Designing a minibinder against very short patch repair endonuclease

The target, very short patch repair endonuclease from Pseudomonadota, possibly a single domain of it: MPDTLSPEQRSARMALIRHKNTKPEHTVRRILHKLGYRFRLHANLPGKPDIVFSKRRMVIFVHGCFWHSHAAPSCTKARIPKSNQAYWVPKLRRNTERDMNNITQLESEGWQVMTVWECQLQQPDLAERLRVFLGPQRL

The starting binder, 64 residues long: MSKYAKNEEDEEDFQFFLKLARKAKKEYKKKYGKGSKKGYERYYDENSDEYSKEFEQYKKKKKQ

Predicted starting complex, target first:
Amino acid sequence: MPDTLSPEQRSARMALIRHKNTKPEHTVRRILHKLGYRFRLHANLPGKPDIVFSKRRMVIFVHGCFWHSHAAPSCTKARIPKSNQAYWVPKLRRNTERDMNNITQLESEGWQVMTVWECQLQQPDLAERLRVFLGPQRL
Amino acid sequence: MSKYAKNEEDEEDFQFFLKLARKAKKEYKKKYGKGSKKGYERYYDENSDEYSKEFEQYKKKKKQ
């Protein structure tokens, strides 16, 4: 019997791979689309925000908690084991400084900025927090 | 580049770090049975000499 996957088996395998590789920003974009918002995915702005609303001058960053050092007490995804702190802390400090500078520059240019953290993607109030930040779907 | 890592080296190091965390979880389960997430993390920290040695060996091979 050949080892070729059937069409159904191949489709199921691809869906599983996609689920495992889903980036946090894709989840937020899907929620926004479902809520009826229109947005751009790219603009030449400080920090290259993941989601851009040009007319309302709003941007959303979607951050991985580890790489962007989510400083919330409830966040366990940003934890660095004590044995590894000497390696990771300097690397992650540079990222935090860059994030702060980008937000400061965006705000100085009249943009409103929201950050959605990886650990918040499963929170039931995420869609409402997005609606509160953005306001009405149409300008 | 991954939005989680600045470069490929950092991503590789992060993946190895996750591998060590999974290894620690498996070692905990073998010794004590199923635990909590915080229990696995404490086990990793309490056995940090072993895991730090593994990370340093990985880093040395990477720089060969």

The binder meets the site with an opening loop and two helices. The loop lies against the target's P24, E25, D50, W67 and R98. The first helix faces the target's aromatic F66, W67, Y87 and W88, while the second follows a target loop through T76, R79, P81 and S83 and reaches Y87. Every structure and change in binding here is computed, not measured. Each variant is built on the working design, the best so far, and compared with it.

How would you characterise the impact of K to E at position 6 on the bound state?

Prediction: The bound state is essentially unaltered. K6, in the binder's opening loop, holds a positive charge close to the target's R98, and E6 turns that pairing into a salt bridge. Elsewhere, the binder's D13 loses touch with the target's W88. The more favourable charge brings no net benefit, and the starting sequence remains the working design.

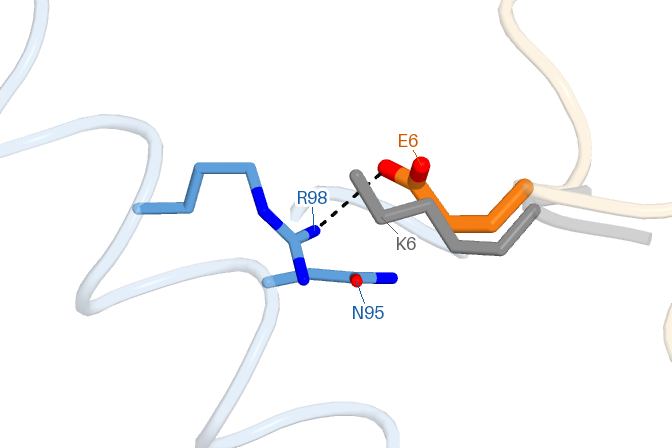
K to E at position 6 near the target's N95 and R98, with the old side chain gray, the new one orange and target residues blue. Throughout, dashed lines are the polar contacts of just the one model drawn; a bond that most other predictions lack is treated as absent in the text.

Is K to Q at position 6 positive, negative or null for affinity?

Prediction: Null, most likely. Neutral Q6 removes the like-charge pairing and only grazes the target's N95 and R98, while the binder shifts its pose. Since positive, negative and neutral side chains fare alike, charge here seems to matter little. K6 stays.

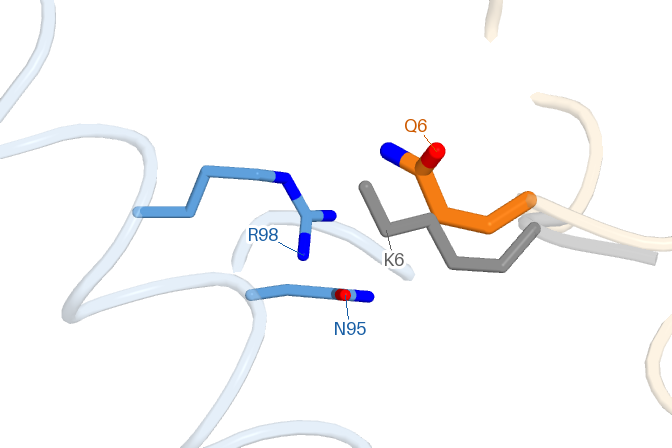
K to Q at position 6, beside the target's N95 and R98.

Is a variant with K to Y at position 6 and F to Y at position 14 a stronger binder than the working design?

Prediction: No, about equivalent. Y6 rests against the target's N95 and R98. In the first helix, Y14 touches the target's F66, W67 and W88, just as F14 does. The pose shifts, and the binder's Y4 leaves the target's P24. Neither replacement is kept.

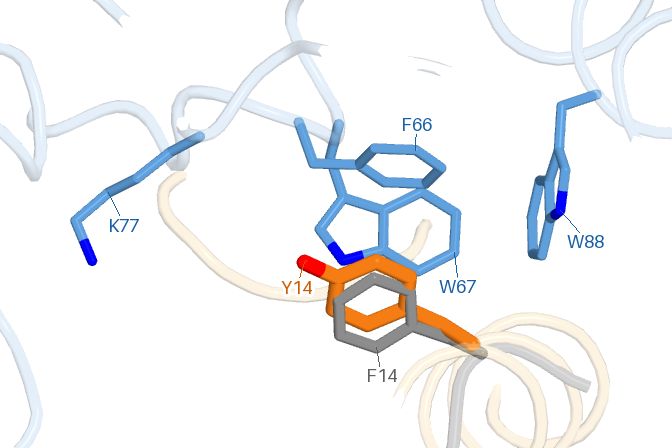
F to Y at position 14, with the target's F66, W67, K77 and W88.

Could Y to K at position 58 cost the binder some of its grip?

Prediction: Yes, the grip loosens, and the variant cannot be placed reliably on the target. Y58, in the binder's second helix, has no lasting target contact, so the contacts do not explain the loss. Its ring may help support the binder's own fold. Y58 stays.

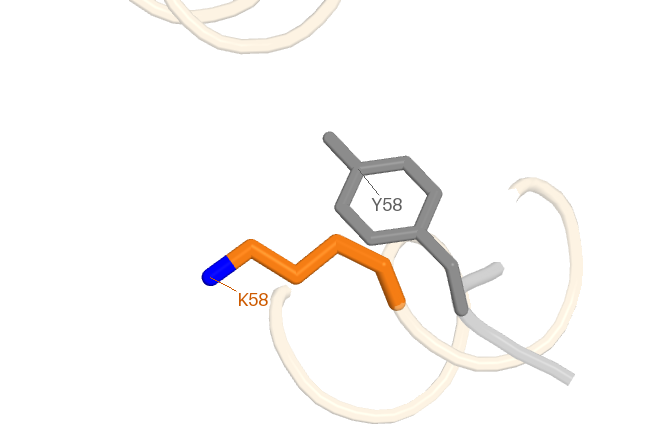
Y to K at position 58, with no target residue near enough to draw.

True or false: the variant with F to K at position 55 and the working design bind about equally?

Prediction: False; the variant binds far worse and finds no dependable pose. F55, in the second helix, lies against the target's Y87. A flexible, charged side chain is probably a poor substitute for a nonpolar ring beside that aromatic surface. F55 stays.

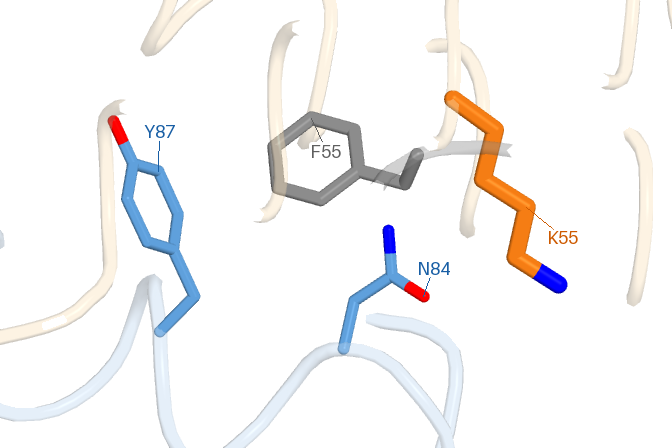
F to K at position 55, overlaid on the earlier pose beside the target's N84 and Y87.

What does Y to E at position 44 do to the bound state?

Prediction: The bound state is stabilised. Y44, in the second helix, touches the target's P81. E44 preserves that contact and adds a salt bridge to the target's R79, which plausibly explains the gain. Elsewhere, the binder's Y4 gains a hydrogen bond to the target's E25, and the binder's F17 reaches the target's F66. E44 enters the working design.

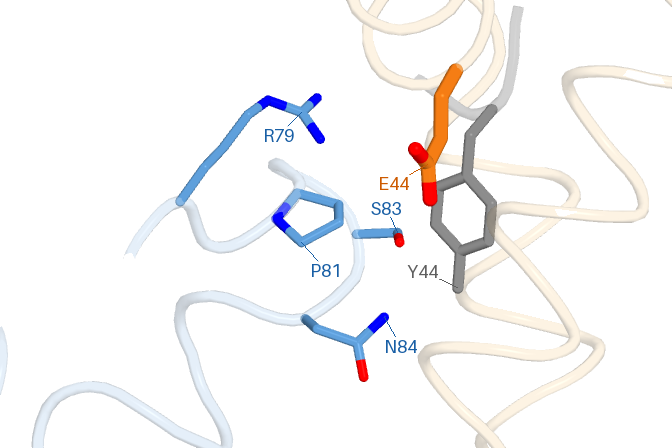
Y to E at position 44, with the target's R79, P81, S83 and N84.

Would you rate S to A at position 52 as positive, negative or null for affinity?

Prediction: Strongly negative, most likely, with no trustworthy placement of the binder. S52, in the second helix, forms a hydrogen bond to the backbone of the target's S83. Alanine lacks the hydroxyl and is too short to offer much in exchange, so this stretch of helix may lose its hold. S52 stays.

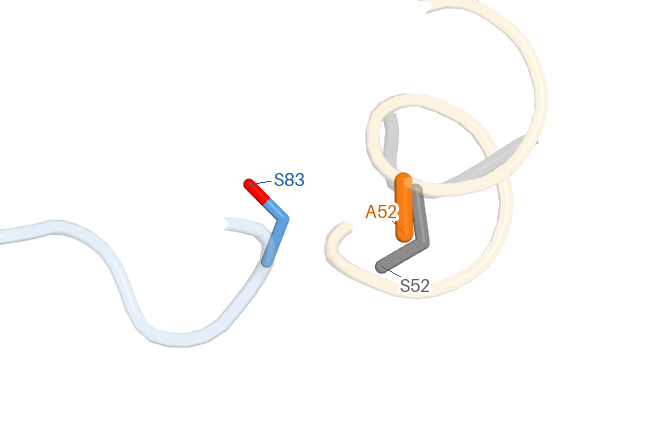
S to A at position 52, overlaid on the earlier pose beside the target's S83.

Does F to Y at position 14, on its own, make a stronger binder than the working design?

Prediction: No, an equivalent one. Either ring sits against the target's F66, W67 and W88, so the extra hydroxyl appears to be tolerated without helping. The binder's opening loop loses its contact with the target's H68 and its hydrogen bond to E25. F14 stays.

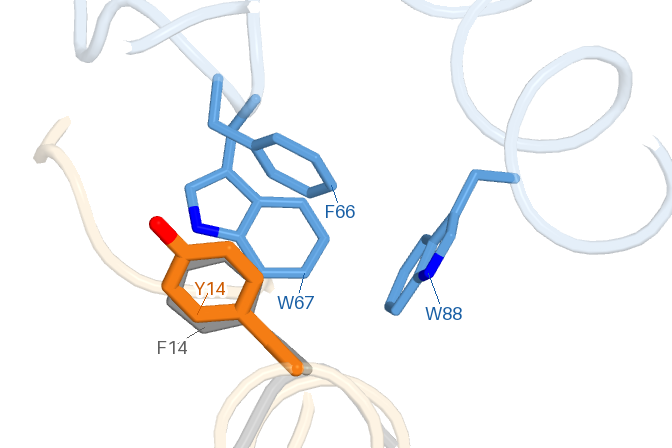
F to Y at position 14, among the target's F66, W67 and W88.

Could F to L at position 17, together with S to A at position 52, weaken the binder's hold?

Prediction: Yes, the hold loosens greatly, and the pose becomes uncertain. F17, in the first helix, touches the target's F66, P81 and N84, while the binder's S52 bonds to the target's S83 backbone. A52 alone already produces a loss of this kind, so the variant says little about L17. Both replacements are dropped.

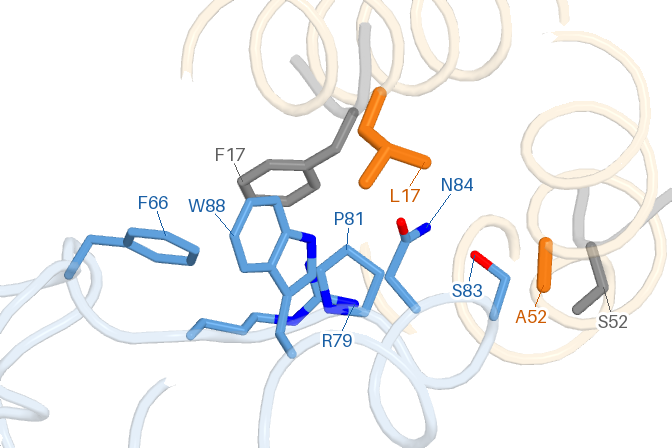
F to L at position 17 and S to A at position 52, overlaid on the earlier pose near the target's F66, P81, S83 and N84.

True or false: D to S at position 13 leaves binding about equal to that of the working design?

Prediction: False; binding is much worse, and no reliable pose emerges. D13, in the first helix, forms a hydrogen bond to the target's Y87 and lies against both Y87 and W88. Serine is also polar, but it is shorter and uncharged, and probably cannot reproduce the carboxylate's bond to the tyrosine. D13 stays.

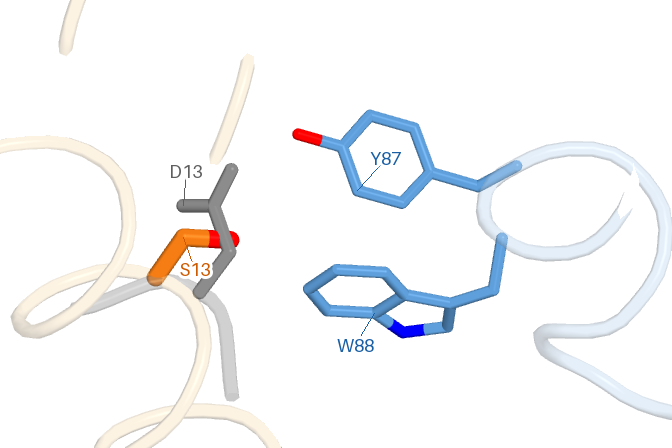
D to S at position 13, overlaid on the earlier pose beside the target's Y87 and W88.

How does the bound state respond to M to V at position 1 combined with E to R at position 44?

Prediction: The bound state is severely destabilised, leaving the binder's placement in doubt. The binder's M1 only brushes the target's D50, whereas its E44 pairs with the target's R79. R44 would put a positive charge beside that arginine, making it the likelier cause, although the two replacements are not tested separately. Neither is kept.

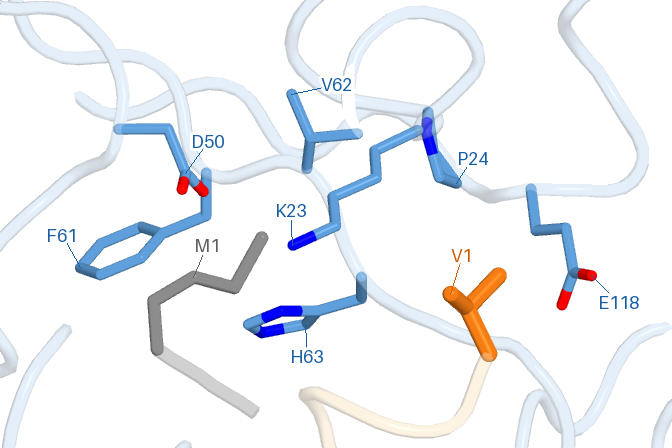
M to V at position 1, overlaid on the earlier pose near the target's K23, P24, D50 and V62.

For affinity, is F to K at position 17 positive, negative or null?

Prediction: Strongly negative, most likely, and the variant has no credible pose. Lysine would bring a charge to the largely nonpolar spot where the binder's F17 meets the target's F66 and P81. The cost of shielding that charge from water may account for the loss. F17 stays.

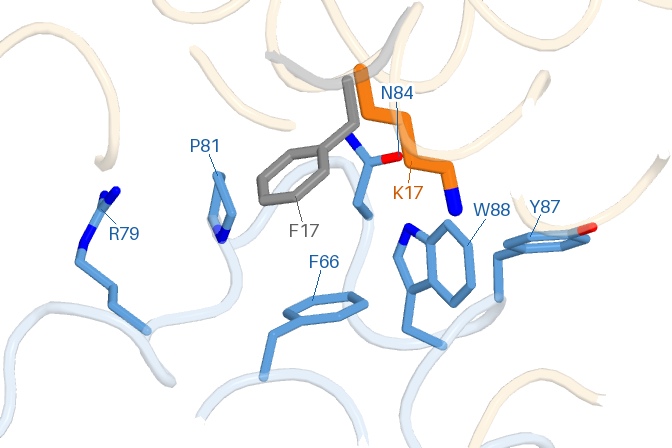
F to K at position 17, overlaid on the earlier pose near the target's F66, P81, N84 and W88.

Is the variant with A to Q at position 21 a stronger binder than the working design?

Prediction: Yes, stronger. A21, in the first helix, makes no regular contact with the target, while the longer Q21 just reaches the target's R79 and P81. So light a touch hardly explains the gain alone. Small adjustments elsewhere may contribute, as the binder's F17 meets the target's W88 and the binder's F55 meets the target's N84. Q21 is carried forward.

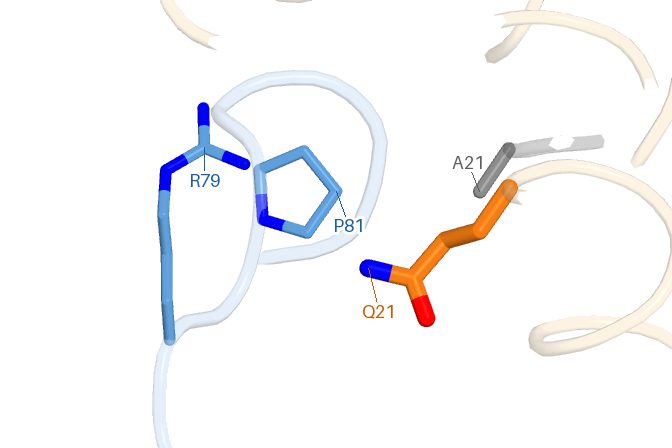
A to Q at position 21, beside the target's R79 and P81.

Could F to N at position 55 cost the binder some grip?

Prediction: Yes, the grip loosens sharply, and the pose can no longer be trusted. The binder's F55 now covers the target's N84 and Y87, an area that a small polar amide is unlikely to match. With both K and N faring badly, the position appears to need a large nonpolar side chain. F55 stays.

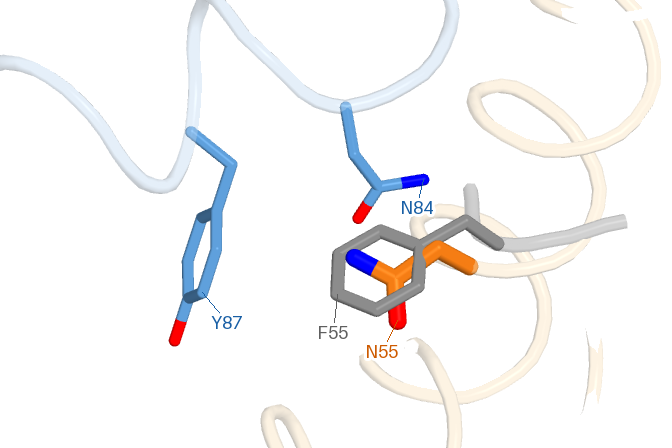
F to N at position 55, overlaid on the earlier pose beside the target's N84 and Y87.

True or false: the variant with E to F at position 41 and the working design bind about equally?

Prediction: False; the variant binds better. E41, in the second helix, forms a salt bridge with the target's R79. F41 gives that up but keeps a backbone hydrogen bond to R79, and lies against both R79 and the target's T76. The binder's E44 and D45 are also placed to pair with that arginine, so broader contact may be worth more than another acid. F41 joins the working design.

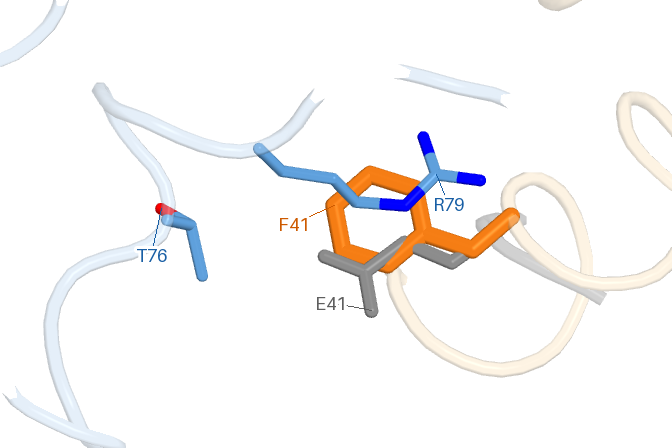
E to F at position 41, with the target's T76 and R79.

How would you describe the effect of K to R at position 37 on the bound state?

Prediction: The bound state is much the same. K37, in the second helix, forms a hydrogen bond to the target's T76 in the working design, while R37 simply rests against T76. The charge is conserved, and that particular bond seems dispensable. K37 stays.

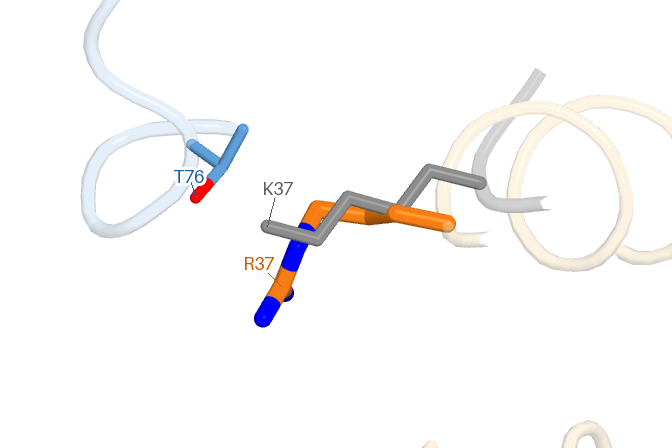
K to R at position 37, beside the target's T76.

In the current working design, is F to Y at position 14 positive, negative or null for affinity?

Prediction: Null, most likely. Y14 again preserves the contacts with the target's F66, W67 and W88. The binder's K6 picks up a hydrogen bond to the target's N95, to no clear advantage. The two rings look interchangeable here, and F14 stays.

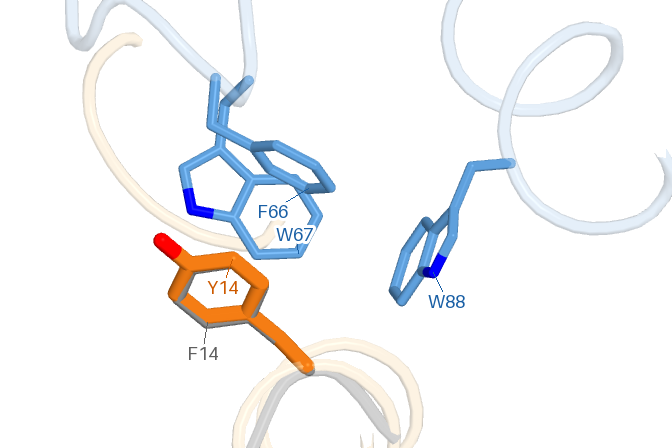
F to Y at position 14, next to the target's F66, W67 and W88.

Does S to F at position 52 give a stronger binder than the working design?

Prediction: No, a comparable one. F52 gives up the hydrogen bond to the target's S83 backbone but spreads across the target's S83, N84 and Y87, and the binder's S48 now bonds to that backbone. These gains may offset the loss in a way alanine cannot, so the hydroxyl at 52 is not indispensable. S52 stays.

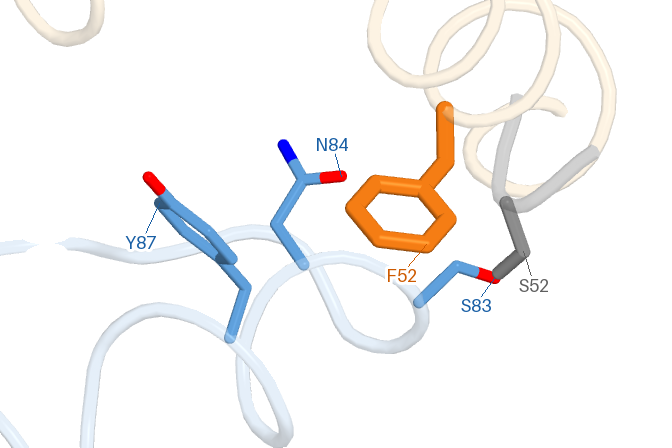
S to F at position 52, with the target's S83, N84 and Y87.

Could F to M at position 17, along with S to A at position 48, cost the binder some of its grip?

Prediction: No, the grip tightens. M17 touches the same target residues as F17, namely F66, P81, N84 and W88. In the second helix, A48 keeps the contacts of S48 with the target's K82 and S83. The binder's Q21 also settles against the target's P81, and the binder's K59 forms a hydrogen bond to the target's Y87. Flexible methionine may fit more closely, and alanine favours a helix, but neither can be credited alone. Both are kept.

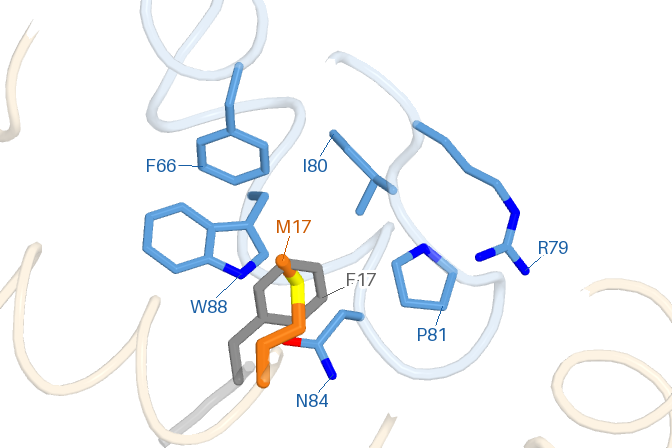
F to M at position 17, with the target's F66, P81, N84 and W88.

This last variant is the best overall. It carries M17, Q21, F41, E44 and A48, has a confidently modelled interface, and is predicted to bind far better than the starting design.

Its sequence: MSKYAKNEEDEEDFQFMLKLQRKAKKEYKKKYGKGSKKGYFRYEDENADEYSKEFEQYKKKKKQ

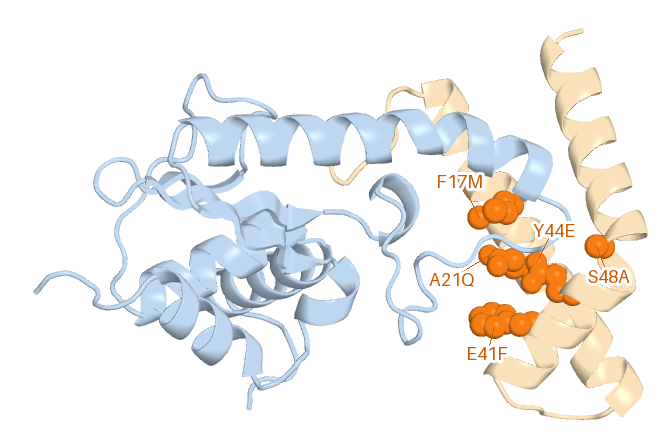
The whole final complex, with the target pale blue, the binder pale orange and side chains that differ from the start as orange spheres.

What does this target want from a binder?

The predictions favour nonpolar side chains against its aromatic surface: F or Y at binder position 14, an uncharged, hydrophobic residue such as M or F at 17, and F at 55. They also favour D at 13, which bonds to the target's Y87. Along the target loop from T76 to N84, the preferred binder has F at 41, an acid at 44 to pair with the target's R79, Q at 21, and A at 48 in combination with M at 17. Position 52 appears to need either a hydrogen bond, as from S, or broad contact, as from F.

Binder position 6 tolerates varied side chains, and 37 accepts K or R. The predictions argue against K at 17 or 55, N at 55, S at 13, A at 52 and, less certainly, R at 44. They also favour keeping Y at 58 over K, even though it makes no steady contact with the target.